Interviewer: The binder covers a strand edge, a neighbouring helix and the N-terminal region of a DUF3343 domain-containing protein from Clostridia.

The target sequence is MNEMYIISFNSTHQAIKCDKLFGKNEMDYTVLPTPREITQSCGMSIAFAIEDIDNIKEIINQNQIEYKGIYKIYKQDGKKQVEEIN

The starting antibody Fv is VH: QVQLPESGPRLVKPSETLSLTCSVSGESINSLKYYWTWIRQHPGKGLEWIGNIWLFDAEIYSPSLKTRLTISIDTSKNQFYLRLNSATAADTAVYYCARRRAGHFIKAEDNDERDVWGQGTTVTVSS VL: DIVMTQSPLSLPVTPGEPASISCRSSQSLENYRGLSLLDWYLQKPGQSPQLLIYLASNRFSGVPDRFSGSGSGTYFTLKISRVEAEDVGVYYCMQYRLMPYTFGQGTKVEIK

Modelled complex:
Amino acid sequence: MNEMYIISFNSTHQAIKCDKLFGKNEMDYTVLPTPREITQSCGMSIAFAIEDIDNIKEIINQNQIEYKGIYKIYKQDGKKQVEEIN
Amino acid sequence: QVQLPESGPRLVKPSETLSLTCSVSGESINSLKYYWTWIRQHPGKGLEWIGNIWLFDAEIYSPSLKTRLTISIDTSKNQFYLRLNSATAADTAVYYCARRRAGHFIKAEDNDERDVWGQGTTVTVSS
Amino acid sequence: DIVMTQSPLSLPVTPGEPASISCRSSQSLENYRGLSLLDWYLQKPGQSPQLLIYLASNRFSGVPDRFSGSGSGTYFTLKISRVEAEDVGVYYCMQYRLMPYTFGQGTKVEIK
Repeated sequence: MNEMYIISFNSTHQAIKCDKLFGKNEMDYTVLPTPREITQSCGMSIAFAIEDIDNIKEIINQNQIEYKGIYKIYKQDGKKQVEEIN
Repeated sequence: QVQLPESGPRLVKPSETLSLTCSVSGESINSLKYYWTWIRQHPGKGLEWIGNIWLFDAEIYSPSLKTRLTISIDTSKNQFYLRLNSATAADTAVYYCARRRAGHFIKAEDNDERDVWGQGTTVTVSS
Repeated sequence: DIVMTQSPLSLPVTPGEPASISCRSSQSLENYRGLSLLDWYLQKPGQSPQLLIYLASNRFSGVPDRFSGSGSGTYFTLKISRVEAEDVGVYYCMQYRLMPYTFGQGTKVEIK
């Protein structure tokens, strides 16, 4: 795994709501602390398979999930890079 | 079979940095299925959680150690590390690394993918 | 932080008799899915901790069926239906619902 895709939230409530919806849809995902490069707080983020990005966006829109952003995280020349995607 | 041997100096002088390595064998550390954790046990005492690390340095630390503590992961070496600055005699303990199941908390189906613990390594902080 | 309180802290036992250890948390360990995020460990003398019970009531692979866990919310129990000599050691409960993760103080089980 050379890259990781996450959705981050400013609210534990929204993260929990999203976790329930992803579990209900039997998606392959994991919950982890939000990387410090995205926020300095210990928020909740969800890591997901990039193949699910369109399904995730649909779930978010249909359920009006409030989120901070969707990010690609990878290493380039030994340095962690955080790139916002949609 | 997955194994997590801990390694590092047995003796650390006060004010120096305590540094330990957990070498993961039998499985790739480059996985989102698990998080990697350090736990310690002071002589004759109970277990104390130190901190966790996920891939790409997502981490959380015990509040009591946070100001001195760094946990890091190197997927190319299949290792993760503990670094505790400004060591004191109170840091004398057996240190364990462990793999724990990340993600879903919902089913027993991951029974064989639960905990794996190292054998522990004793670190003494003394002059 | 969630404080975990074990009782008793010392439990002398006679082989063949039942044993019971309790663990109380200062906050509910139940997550939004109704799962109790509490594990039980045994640390035998000179060994690293080993997982016995996960999610309050599920026996880990290879753990004898004389071990059982129960409870929900803030109160949890580990029972050994018939204690064997190999069951001696220190038993810990651990919560992982909220960070920082916390252990109980330990219950030392030893032969009378």

Designer: Structures and outcomes here are all model predictions, and experiments might disagree. Numbering runs sequentially along each chain. Binder residues carry VH or VL, and unlabelled residues are the target's.

Interviewer: VH D57, in CDR-H2, only grazes K75 and K80. Should I worry about VH D57N?

Designer: Yes, binding is predicted to worsen. The asparagine just brushes K80. Even without close contact, a negative charge probably helps near two lysines.

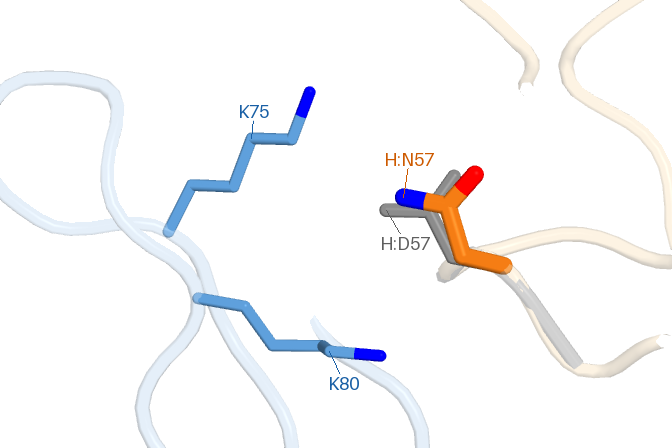
VH D57N beside K75 and K80, with the old side chain gray, the new one orange and target residues blue. In every panel, a dashed line is a polar contact in that particular model; some don't hold up in repeat predictions, and the text doesn't count them.

Interviewer: VL Y32, in CDR-L1, lies against helix residues I16, D19 and K20 and hydrogen-bonds to D19. Keep or cut VL Y32V?

Designer: I'm indifferent, as predicted binding is flat, so the tyrosine stays. Valine still meets D19 and K20, but the I16 contact, the hydrogen bond and VL R33's salt bridge to D19 disappear. The contacts don't explain why this costs so little.

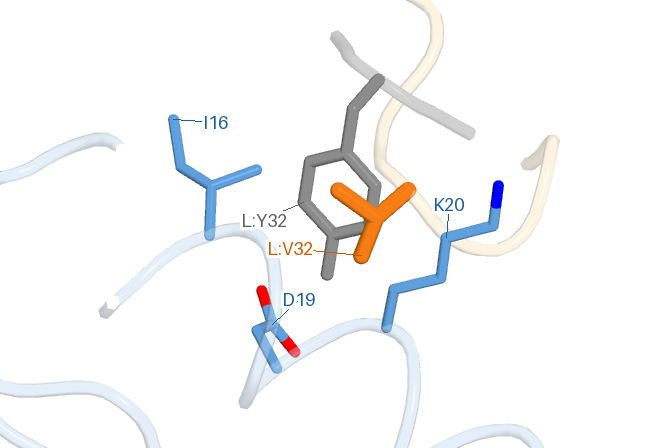
VL Y32V with I16, D19 and K20.

Interviewer: VL R33 makes that salt bridge and hydrogen-bonds to Y29 and the D19 backbone. Is VL R33A a stronger binder?

Designer: Yes, it is predicted to be stronger, and it becomes the parent sequence. Alanine makes no lasting contact. Perhaps the arginine's bonds don't repay the cost of stripping its water and immobilizing it near the positive K20.

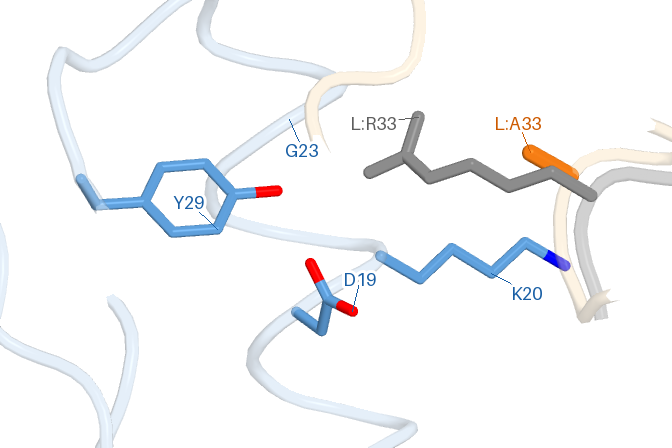
VL R33A with D19, K20, G23 and Y29.

Interviewer: VL Y32 still rests on I16, D19 and K20. Might VL Y32N wreck binding?

Designer: It is expected to weaken it. Asparagine touches I16 and K20 and hydrogen-bonds to the I16 backbone, but loses D19. A small polar group probably covers this helix less well than a ring.

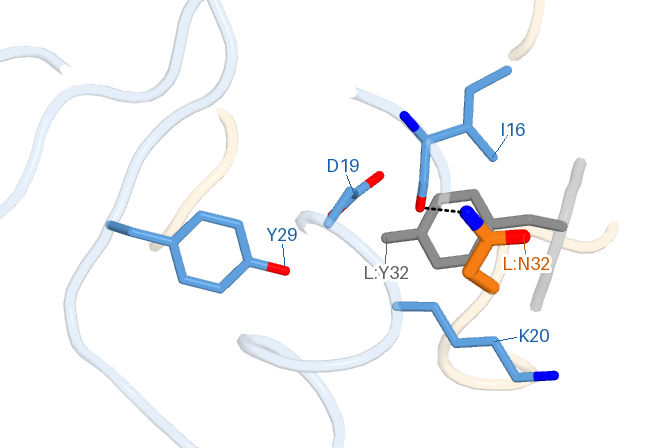
VL Y32N with I16, D19, K20 and Y29.

Interviewer: VH F56, in CDR-H2, contacts N2, E3, M4, I73, Y74 and K75, and its backbone bonds to K80. Your call on VH F56V?

Designer: Cut; predicted binding falls sharply. Valine retains M4, I73, Y74 and the backbone bond but loses the rest, and VH L32 leaves M1. New backbone bonds elsewhere don't compensate. Valine seems too small for this site.

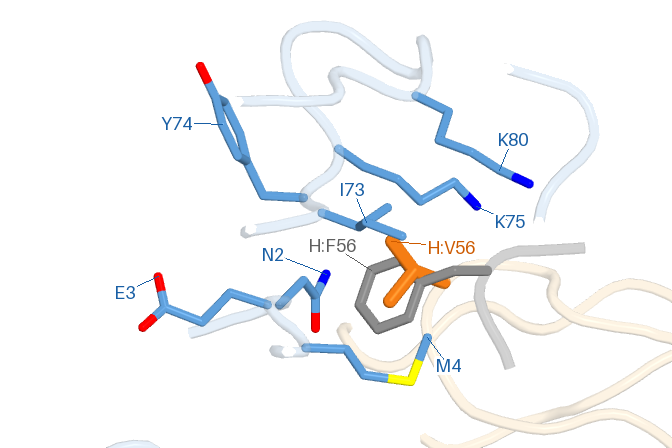
VH F56V among N2, E3, M4, I73, Y74, K75 and K80.

Interviewer: VH A58 hardly reaches the target's L32 and P33. Does VH A58I outperform the parent sequence?

Designer: Yes, modelled binding improves, and we carry it forward. Isoleucine settles against P33 and P35, probably burying nonpolar surface that alanine leaves open. VH F56 also trades K75 for M1, and the backbone bond to K80 passes to VH D57.

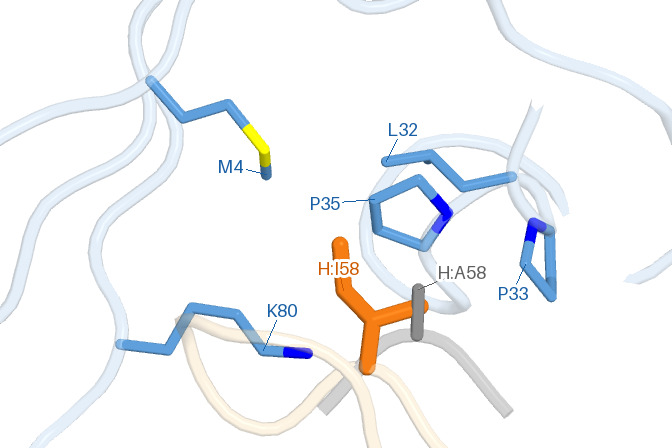
VH A58I with the target's M4, L32, P33, P35 and K80.

Interviewer: VH N30, in CDR-H1, sits against M1 and hydrogen-bonds to its backbone. Is VH N30Y cause for concern?

Designer: Yes, the prediction is weaker binding. Tyrosine keeps those contacts and adds backbone bonds to N2 and E3, yet VH F56 loses M1. The ring may disturb neighbouring packing, outweighing the extra hydrogen bonds.

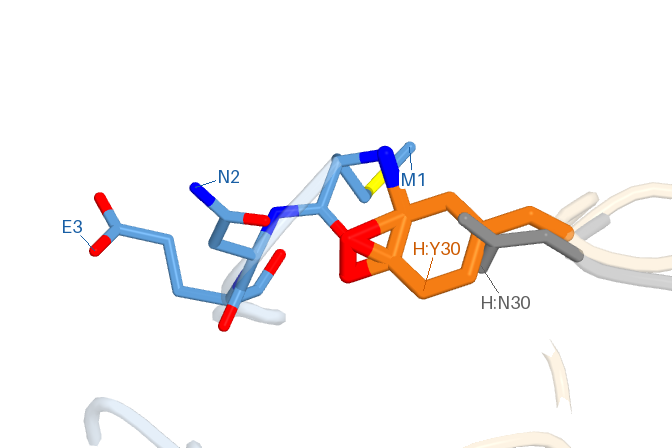
VH N30Y with M1, N2 and E3.

Interviewer: VH D57 now lies against K75 in a salt bridge, besides its backbone bond to K80. Keep or cut VH D57S?

Designer: Cut; computed binding worsens. Serine preserves only the backbone bond. Despite added contacts from neighbours, losing the charge appears costly, as with asparagine.

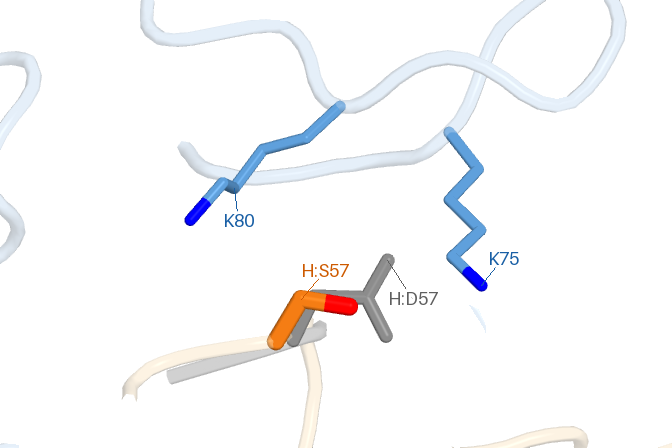
VH D57S with K75 and K80.

Interviewer: VH F56 currently touches M1 through M4, I73 and Y74. Is VH F56W stronger?

Designer: No, it is predicted to be weaker. Tryptophan trades M1 for K75 and bonds to K80 through its backbone, while VH D57 loses both its salt bridge and its backbone bond. The larger ring may displace that neighbour.

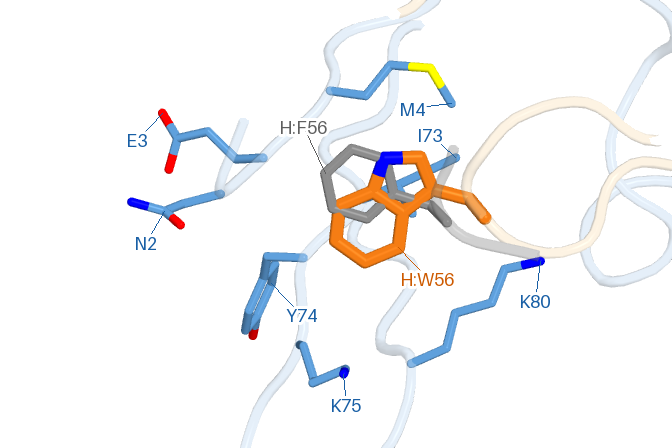
VH F56W among N2, E3, M4, I73, Y74, K75 and K80.

Interviewer: VH G103, in CDR-H3, makes a backbone hydrogen bond to T30. Should VH G103A worry me?

Designer: No, it seems to leave predicted binding alone, and the glycine stays. Alanine loses the bond and only skims V31, so that bond may contribute little.

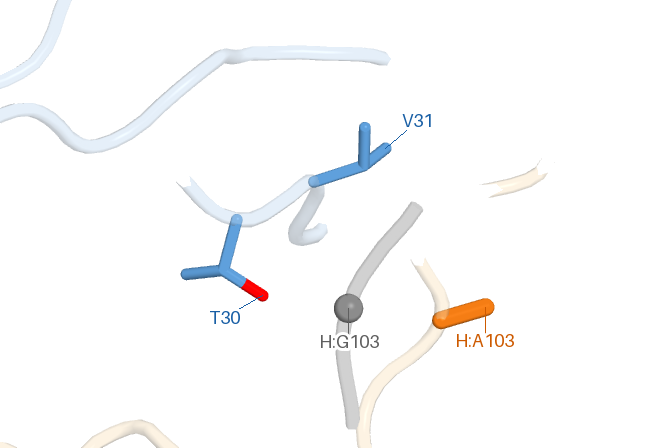
VH G103A with T30 and V31.

Interviewer: VH I58 nestles against P33 and P35. What's your verdict on VH I58L?

Designer: Indifferent; modelled binding is level, so isoleucine remains. Leucine covers both prolines and adds the target's L32, while VH D57 loses its backbone bond to K80. Hydrophobic bulk apparently matters more than where it branches.

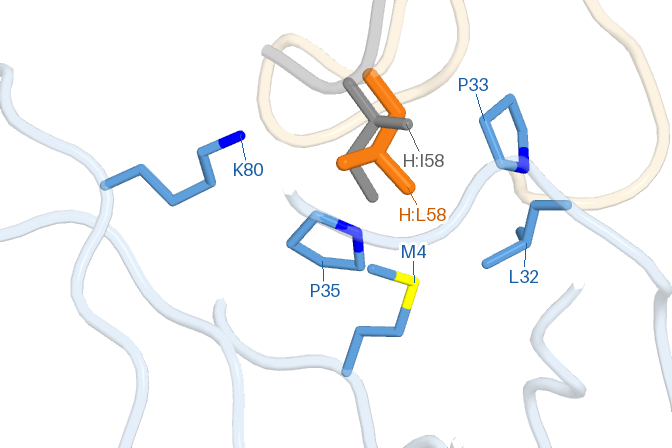
VH I58L with the target's M4, L32, P33, P35 and K80.

Interviewer: VL Y32 now touches I16, D19 and M44, still hydrogen-bonding to D19. Does VL Y32H bind more strongly?

Designer: No, the two are predicted to be equivalent, and we retain tyrosine. Histidine rests on I16 and K20 without the D19 bond, suggesting that a flat ring supplies much of what is needed.

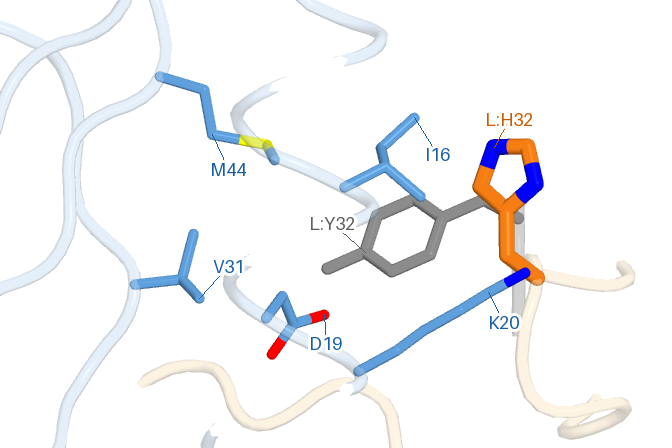
VL Y32H with I16, D19, K20, V31 and M44.

Interviewer: VH H104, in CDR-H3, leans on Y29. Could VH H104N damage binding?

Designer: No, it is predicted to enhance it, and it joins the parent sequence. Asparagine also leans on Y29, and VH I58 gains the target's L32. A smaller side chain may ease the fit, but the contacts give no clear explanation.

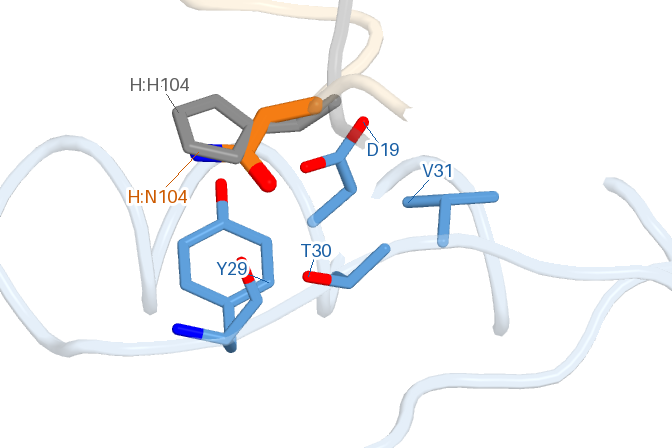
VH H104N with D19, Y29, T30 and V31.

Interviewer: VH D57 retains its K75 salt bridge and K80 backbone bond. Keep or cut VH D57Y?

Designer: Cut; expected binding is much worse. Tyrosine contacts both lysines, hydrogen-bonds to K75 and keeps the backbone bond. But it is neutral, and its bulk probably compounds the loss of charge.

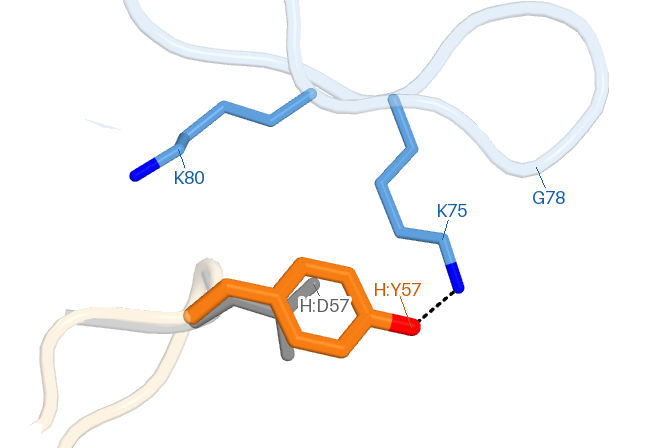
VH D57Y with K75, G78 and K80.

Interviewer: With VL Y32 still on I16, D19 and M44, is VL Y32V stronger than the current parent sequence?

Designer: No, this time it is predicted to be weaker. Valine holds only I16, whereas earlier it reached D19 and K20. The ring may matter more now that VL R33 is gone, though the parent sequence has changed elsewhere too.

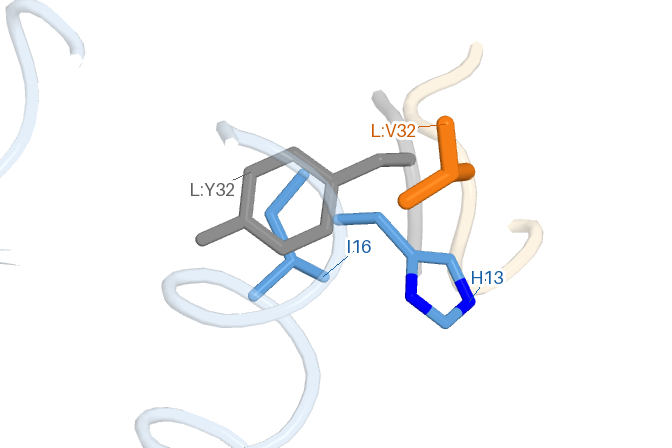
VL Y32V with H13 and I16, the old binder superposed on the new pose.

Interviewer: Would VH D57E endanger binding, given the aspartate's links to K75 and K80?

Designer: No, predicted binding holds steady, and aspartate stays. Glutamate drops the K80 backbone bond but preserves the K75 salt bridge. With all three neutral replacements faring worse, charge looks like the essential feature.

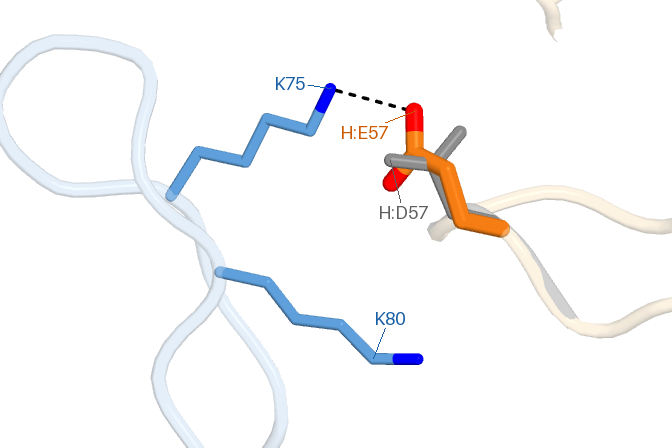
VH D57E with K75 and K80.

Interviewer: VH I106, in CDR-H3, lies against D19 and K20. Your call on VH I106R?

Designer: Indifferent; computed binding is flat, so it isn't adopted. Arginine forms a salt bridge with D19 and touches G23, but leaves K20, and VH I58 loses the target's L32. The gains and losses may cancel.

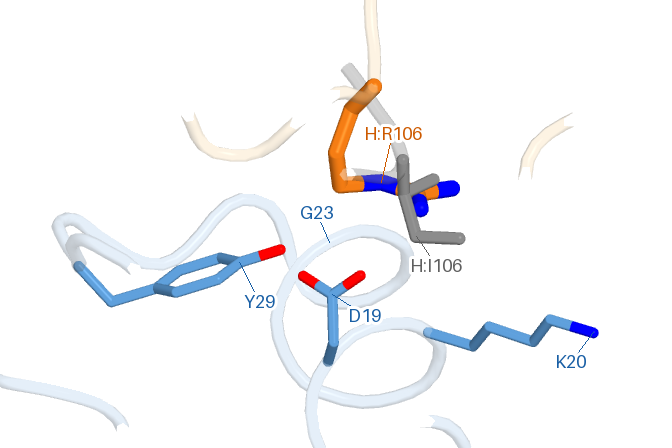
VH I106R with D19, K20, G23 and Y29.

Interviewer: Which variant comes out best overall?

Designer: The one combining VL R33A, VH A58I and VH H104N. It is predicted to bind far better than the starting design, with a confidently modelled interface.

Its sequence is VH: QVQLPESGPRLVKPSETLSLTCSVSGESINSLKYYWTWIRQHPGKGLEWIGNIWLFDIEIYSPSLKTRLTISIDTSKNQFYLRLNSATAADTAVYYCARRRAGNFIKAEDNDERDVWGQGTTVTVSS VL: DIVMTQSPLSLPVTPGEPASISCRSSQSLENYAGLSLLDWYLQKPGQSPQLLIYLASNRFSGVPDRFSGSGSGTYFTLKISRVEAEDVGVYYCMQYRLMPYTFGQGTKVEIK

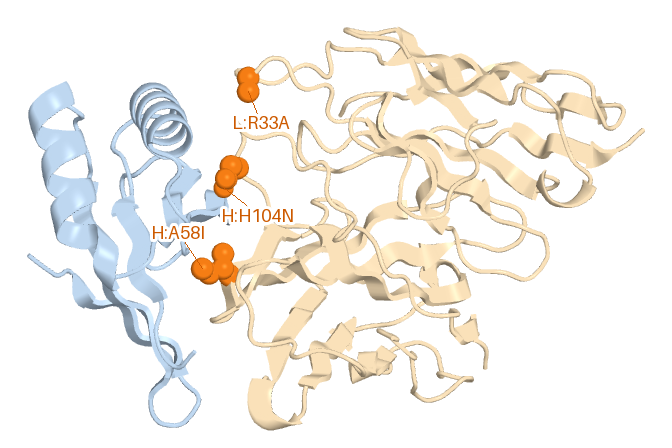
The final complex, with the target pale blue, the binder pale orange and side chains that differ from the start as orange spheres.

Interviewer: What does this target want from a binder?

Designer: The predictions favor an interface centred on CDR-H2: phenylalanine at VH 56 against M4, I73 and Y74, an acid at VH 57 facing K75, and isoleucine or leucine at VH 58 over P33 and P35. VH W54 on P33 and the VH E59 salt bridge to R36 persist, though no substitution tests them.

Around that core, they favor asparagine at VH 30 beside M1 and at VH 104 beside Y29, a tyrosine or histidine ring at VL 32 against I16, and alanine over arginine at VL 33. They argue against shrinking or enlarging VH F56, neutralizing VH D57, or placing tyrosine at VH 30. Extra polar bonds are no guarantee, since arginine's salt bridge to D19 brings no net predicted benefit from either VL 33 or VH 106.